Side-chain substitutions in a nanobody directed at a DUF1493 family protein

The surface that this nanobody covers on its target, a DUF1493 family protein from Capnocytophaga, is mostly helical, with a smaller contribution from loops. It carries many acidic side chains, interspersed with aliphatic and aromatic ones. All structures and binding effects described here are inferred by computation rather than measured.

Target sequence: MREELQQLIEKFVGKEAFSSQTALNKELHIEGDDAEDLLVAFSEAFEVDISDFPFDDYFYSESKVPYLWFIKFLGLGKEKKPFYIYQLETAIKIKRLL

Starting nanobody sequence: QVQLQESGGGLVQPGGSLRLSCAASGFTRRAGIMSWVRQAPGEGREWVSRIAWILGNTYYADSVKGRFTIARDNVKNTLYLLMDSLKSDDTAVYYCAREEIRLRDNTYYIYWGQGTQVTVSS

The two are predicted to dock like this:
Amino acid sequence: MREELQQLIEKFVGKEAFSSQTALNKELHIEGDDAEDLLVAFSEAFEVDISDFPFDDYFYSESKVPYLWFIKFLGLGKEKKPFYIYQLETAIKIKRLL
Amino acid sequence: QVQLQESGGGLVQPGGSLRLSCAASGFTRRAGIMSWVRQAPGEGREWVSRIAWILGNTYYADSVKGRFTIARDNVKNTLYLLMDSLKSDDTAVYYCAREEIRLRDNTYYIYWGQGTQVTVSS
Repeated sequence: MREELQQLIEKFVGKEAFSSQTALNKELHIEGDDAEDLLVAFSEAFEVDISDFPFDDYFYSESKVPYLWFIKFLGLGKEKKPFYIYQLETAIKIKRLL
Repeated sequence: QVQLQESGGGLVQPGGSLRLSCAASGFTRRAGIMSWVRQAPGEGREWVSRIAWILGNTYYADSVKGRFTIARDNVKNTLYLLMDSLKSDDTAVYYCAREEIRLRDNTYYIYWGQGTQVTVSS
């Protein structure tokens, strides 16, 4: 993992252990405004086009756990794809996050 | 509500130095770009320097490279522009600006300070 990418993620989760195989949403619980801010900062720092990234496929708009649990309990919640850190690494290489 | 207040402008001789400050408050989002933009009398606005707030990546206009340094203080939420080797062409009102993007709805925001006058004259 590039040191600059590790530094970015650490701004959101601190010095918690993670790797390229760690899911930002499923394992580090980055959702909502934090997820958006991370991706925007990523685009700014690495010059990666994120304009077509399907945000809703991966991240909830709200980061509050009890609200998400309640929606899932009612069977209304859309299941989210895991978003792995290696997807950011790939996006740096191809200049686009898909 | 984002508020930006510049200070540190003044009159300086050619070859002199100044430090501009921009006190920033009201940020609700962590991502954003802070910039210095200048406007000379009768001219359009010119982007002087930019800094990405989270990681600190910097960018400079060719006209100021090697002479100006943009810096930030994350604790004080203050943006700086360190200006060295000033020339008469640097005379302008200098504005602090903050740009934010909302990815989820493709909305762009820009916030401006009131400006501070820099005059380089012998």

Residues are numbered sequentially along each chain, not by an antibody scheme. Every substitution is in the binder, and each candidate is compared with its parent, the best design up to that point.

In the I33V+N57H variant, the binder's predicted hold on the target is much weaker. In the parent, I33 of CDR1 rests against target E44, and N57 of CDR2 grazes target A45. The candidate has no reliable bound model, and the loss cannot be assigned to either substitution.

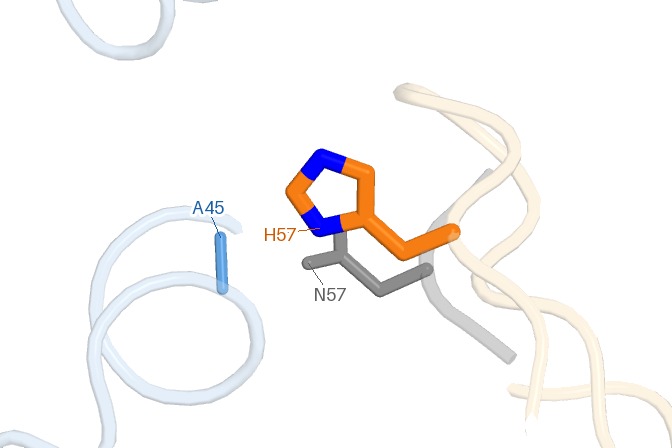
N57H beside target A45, with the old side chain in gray, the new one in orange and target residues in blue. These views use one predicted model apiece and draw its polar contacts as dashes; some don't hold up in repeat predictions, and the text doesn't count them.

Relative to the parent, A31G+I33T is predicted to disfavor complex formation. Binder A31 lies against target D37 and V40. Glycine removes its methyl group and may loosen CDR1, while threonine shortens the side chain facing target E44. Either could matter, and the candidate's placement is too uncertain to show which.

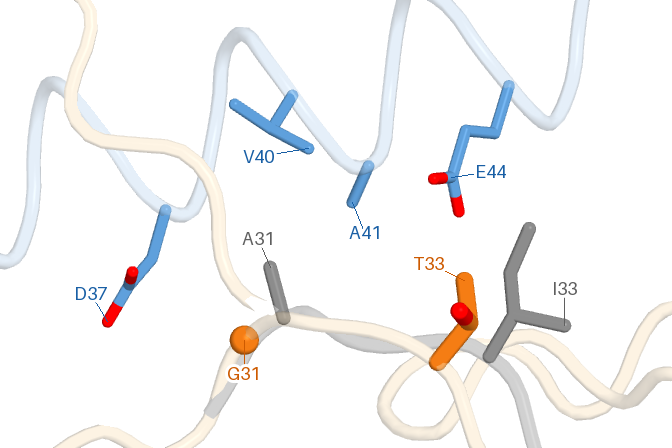
A31G+I33T with target D37, V40, A41 and E44.

There is reason to expect that Y59H+L103R makes binding much weaker. Binder Y59 has no consistent partner in this parent, whereas L103 of CDR3 nestles against target E36, L39 and I50 and hydrogen-bonds to E36 through its backbone. No dependable complex emerges. A charge in this partly nonpolar site is a plausible cause, although Y59H may contribute.

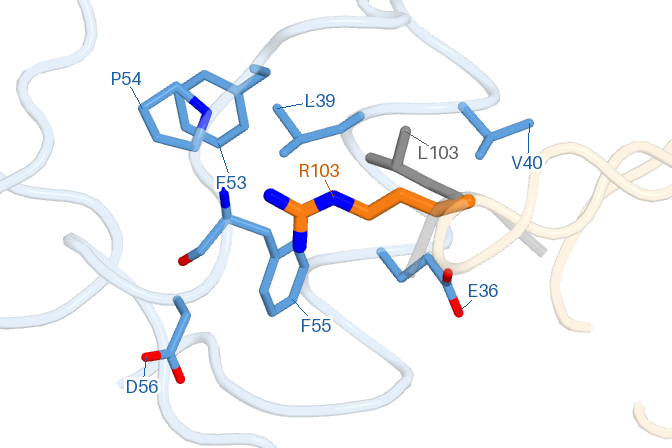
L103R, laid onto the parent's pose, with target residues including E36, L39, V40 and F55.

It would seem that I54T+R102S leaves predicted affinity much lower. Binder I54 in CDR2 contacts target K11, F12 and A41, while R102 in CDR3 only brushes target E36. The candidate cannot be placed with confidence. A hydroxyl may suit the largely nonpolar surroundings of position 54 poorly, but the pair also removes a positive charge near an acidic surface.

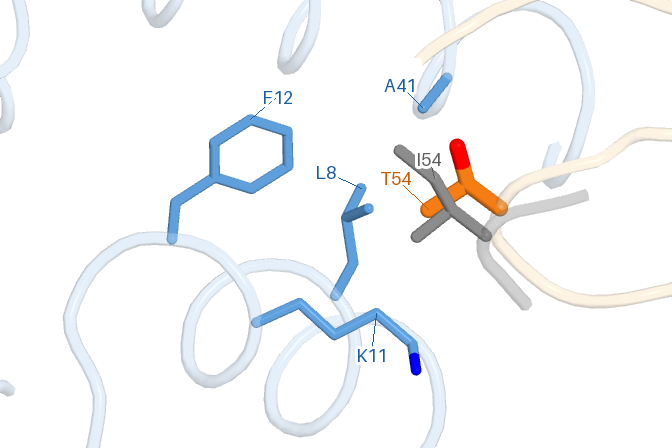
I54T with target L8, K11, F12 and A41.

R29M is expected to make the nanobody a much looser binder than its parent. R29 of CDR1 forms salt bridges with target D33, E36 and D37, and with methionine there the model finds no convincing bound arrangement. Methionine is long and flexible but uncharged, so this single substitution suggests that the acidic cluster needs arginine's charge and hydrogen-bond donors.

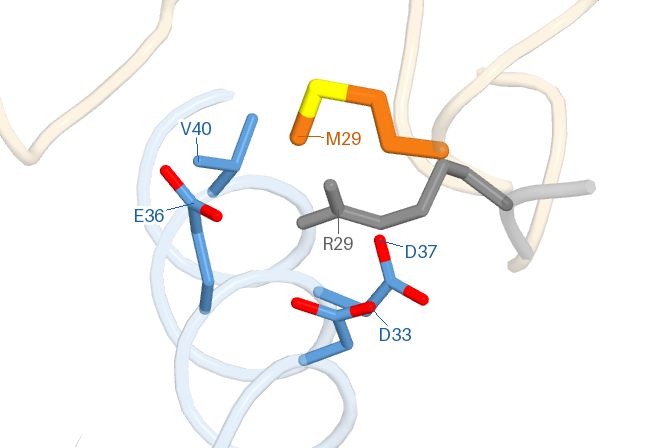
R29M with target D33, E36, D37 and V40.

In the R29K+R102K variant, the modelled hold on the target is weaker. Both positions stay positive, yet the binder's placement becomes uncertain. Lysine may bridge target D33, E36 and D37 less well than the broad guanidinium group of binder R29, though an effect of R102K near target E36 cannot be excluded.

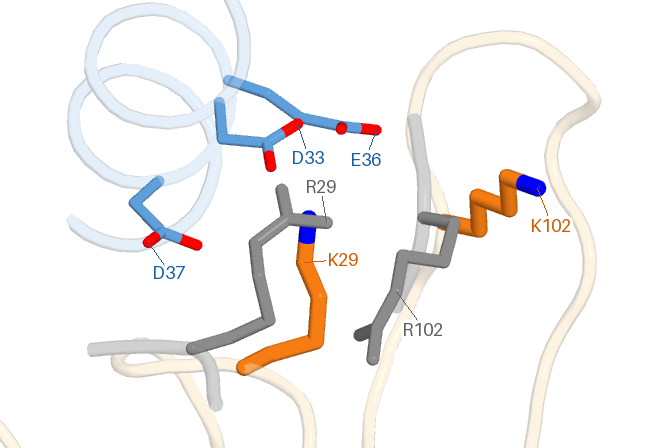
R29K+R102K with target D33, E36 and D37.

Relative to the parent, R30I+N57F is predicted to disfavor complex formation strongly. Binder R30 lies against target F12 and hydrogen-bonds to the backbone of target K11, a bond that an isoleucine side chain cannot make. Phenylalanine meanwhile adds bulk beside target A45. With no trustworthy model of the complex, both remain possible causes.

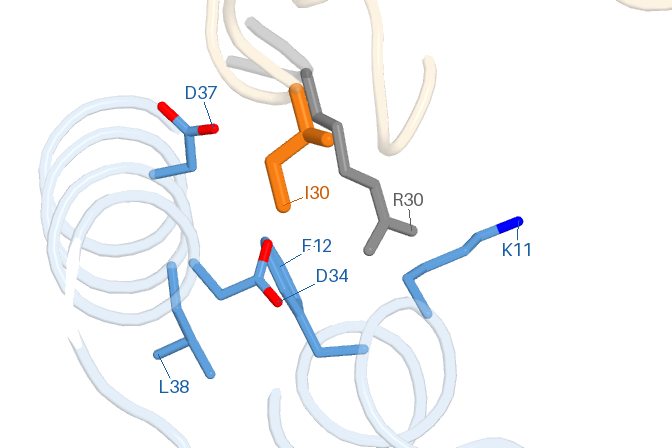
R30I, laid onto the parent's pose, with target K11, F12, D34, D37 and L38.

There is reason to expect that Y108R makes binding stronger. Neither tyrosine nor arginine at this CDR3 position keeps a contact with the target, but elsewhere binder A31 now meets target A41, and binder L55 reaches target K11 and A45. Direct contacts do not explain the gain, which may reflect long-range attraction to the acidic surface or a shift in the loop. Y108R is carried forward.

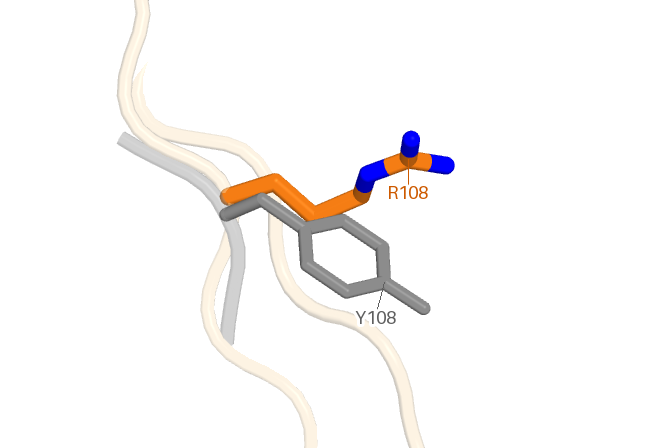
Y108R, with no target residue close enough to be drawn.

It would seem that I33N leaves computed affinity about where it was. Asparagine still lies against target E44 and adds a backbone hydrogen bond to it. Binder G32 and A52 also engage that glutamate, and binder R50 pairs with target E47. In exchange, binder R29 loses its packing against target D37, and binder Y59 loses a hydrogen bond to the target E44 backbone. Position 33 apparently need not be hydrophobic, but the parent is retained.

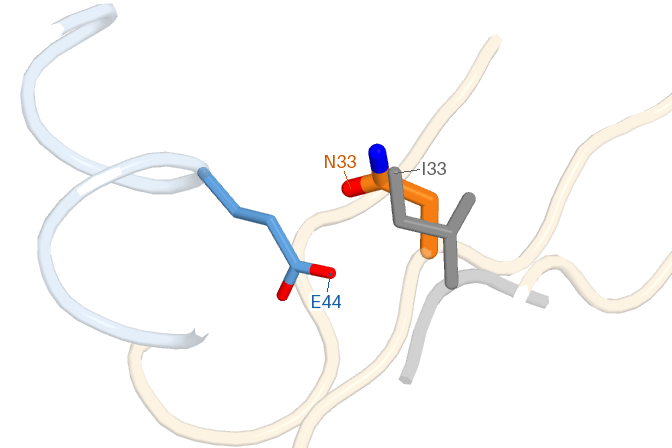
I33N with target E44.

I101N+D105S is expected to make the nanobody a tighter binder. In CDR3, I101 presses against target V40, whereas asparagine only skims target V40 and E44, and position 105 has no lasting contact in either form. Binder L55 loses target K11, and binder Y59 loses its bond to the target E44 backbone, so the contacts do not account for the improvement. Removing a negative charge may reduce repulsion from the target, although D105S is not tested alone. Both substitutions enter the parent.

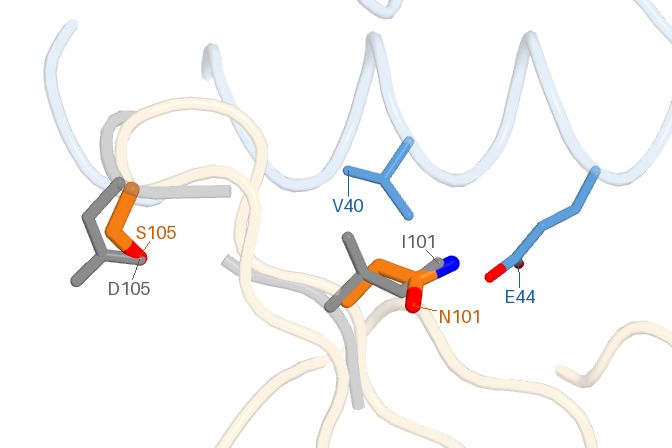
I101N+D105S with target V40 and E44.

In the R29H+Y59V variant, the predicted hold on the target is weaker. Histidine hydrogen-bonds to target D37 but gives up the salt bridges to the acidic cluster, as befits a shorter, mostly neutral side chain. Valine loses the light contacts of binder Y59 with target E44, A45 and E47. The result agrees with R29M, though both substitutions may contribute.

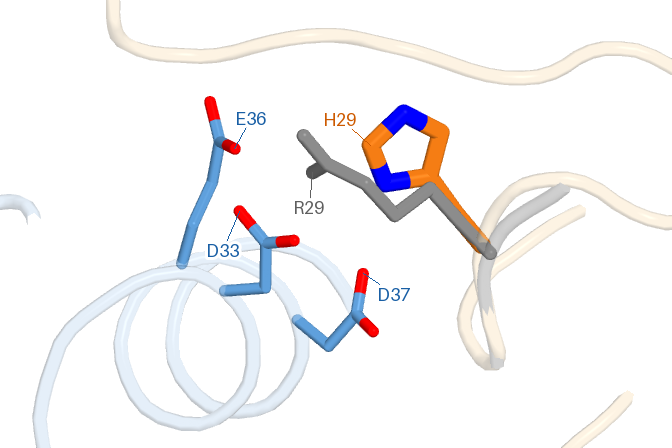
R29H with target D33, E36 and D37.

Relative to the parent, A52G seems to leave modelled complex formation essentially unaffected. The slight contact of this CDR2 alanine with target E44 disappears, as does the packing of binder R30 and A31 against target D37 and A41, respectively. A new hydrogen bond from binder N101 to target E44 may compensate. The parent keeps its alanine.

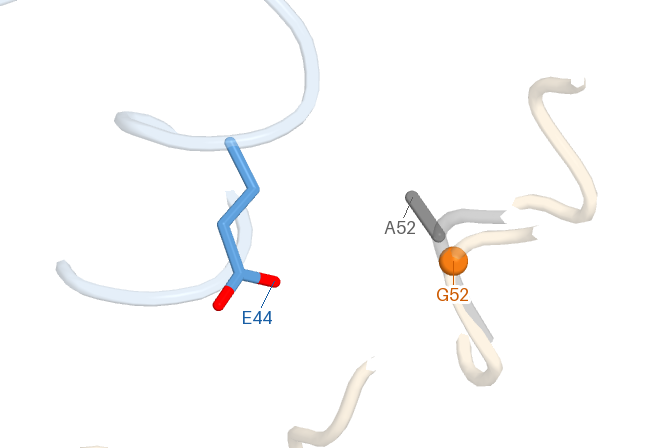
A52G with target E44.

There is reason to expect that G32R makes binding much weaker. G32 of CDR1 sits just within reach of target E44, and the arginine variant yields no credible complex. Although a glutamate is nearby, there may be no room for a large side chain, or the loop may depend on backbone angles that favor glycine.

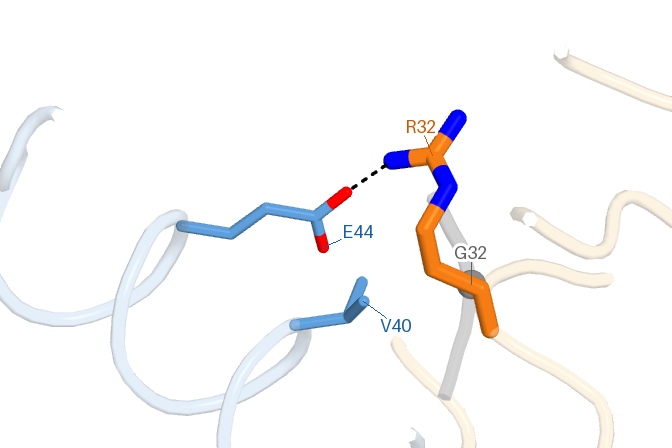
G32R with target V40 and E44.

It would seem that R29F+N57R leaves predicted affinity much lower. Phenylalanine cannot form salt bridges with target D33, E36 and D37, and a long arginine replaces binder N57, which in this parent sits against target A45. The bound arrangement is unresolved. Losing R29 could suffice, so the cost of N57R is unknown.

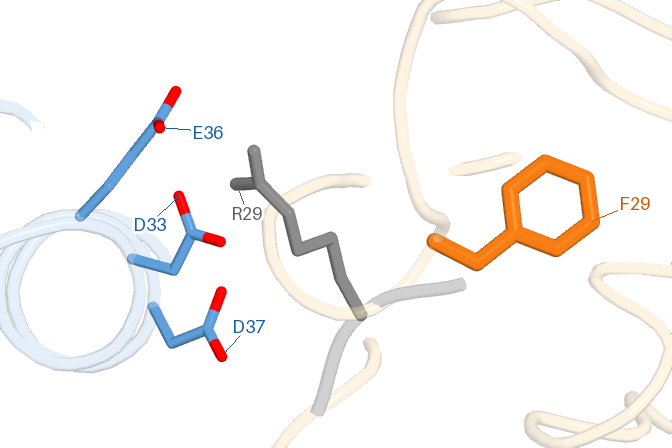
R29F with target D33, E36 and D37.

I54V+N101Y is expected to make the nanobody a tighter binder than its parent. Valine keeps the contact with target A41 while releasing target K11 and F12, and tyrosine lies against target V40 and I50, replacing asparagine's marginal contacts. Binder G32 and A52 engage target E44, and binder Y59 bonds to the target A45 backbone, although binder R30 loses its backbone bond to target D37. Aromatic coverage of a nonpolar patch may explain the gain, but neither substitution is isolated. Both are carried forward.

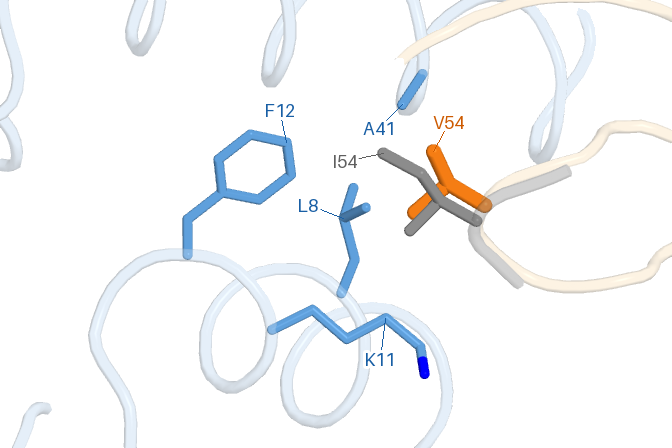
I54V with target L8, K11, F12 and A41.

In the L55D+E99K variant, the computed hold on the target is weaker. L55 of CDR2 spans target Q7, L8, A45 and F46, of which aspartate retains only A45. In CDR3, lysine loses the faint contact of E99 with target E44. Binder A52, N57 and Y59 also lose contacts around target E44 and A45, while binder R30 and V54 gain backbone hydrogen bonds. A carboxylate probably suits leucine's largely hydrophobic site poorly, though E99K may share the responsibility.

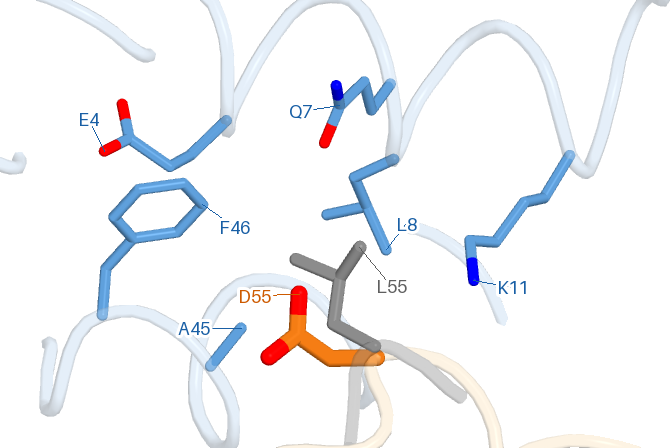
L55D with target E4, Q7, L8, K11, A45 and F46.

The best design overall is therefore the I54V+N101Y candidate, which differs from the start by I54V+I101Y+D105S+Y108R. It is predicted to bind far better than the starting nanobody, and its interface is modelled with confidence.

Final nanobody sequence: QVQLQESGGGLVQPGGSLRLSCAASGFTRRAGIMSWVRQAPGEGREWVSRIAWVLGNTYYADSVKGRFTIARDNVKNTLYLLMDSLKSDDTAVYYCAREEYRLRSNTRYIYWGQGTQVTVSS

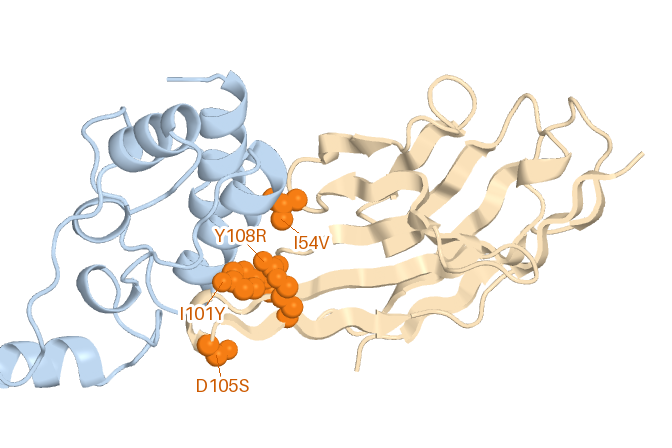
The final complex, with the target in pale blue, the binder in pale orange and the side chains that differ from the start as orange spheres.

The predictions favor a binder that meets the target's acidic cluster with arginine. Binder R29, facing target D33, E36 and D37, has the clearest support. Binder R104, which is never varied, also pairs with target D33 and E36, while binder R30 holds the target K11 backbone and lies against target F12. Away from direct contact, both candidates that make CDR3 more positive at position 105 or 108 fare better.

For the target's nonpolar patches, the favored design supplies alanine at binder position 31, valine at 54, leucine at 55 and 103, and tyrosine at 101. Binder N57 and Y59 add hydrogen bonds to the target A45 backbone, while position 33 tolerates asparagine and position 52 glycine. The predictions argue most directly against removing the arginine at 29 or introducing one at 32. Less certainly, because the evidence comes from paired substitutions, they also disfavor charge at 55 or 103, a polar side chain at 54 and added bulk at 57.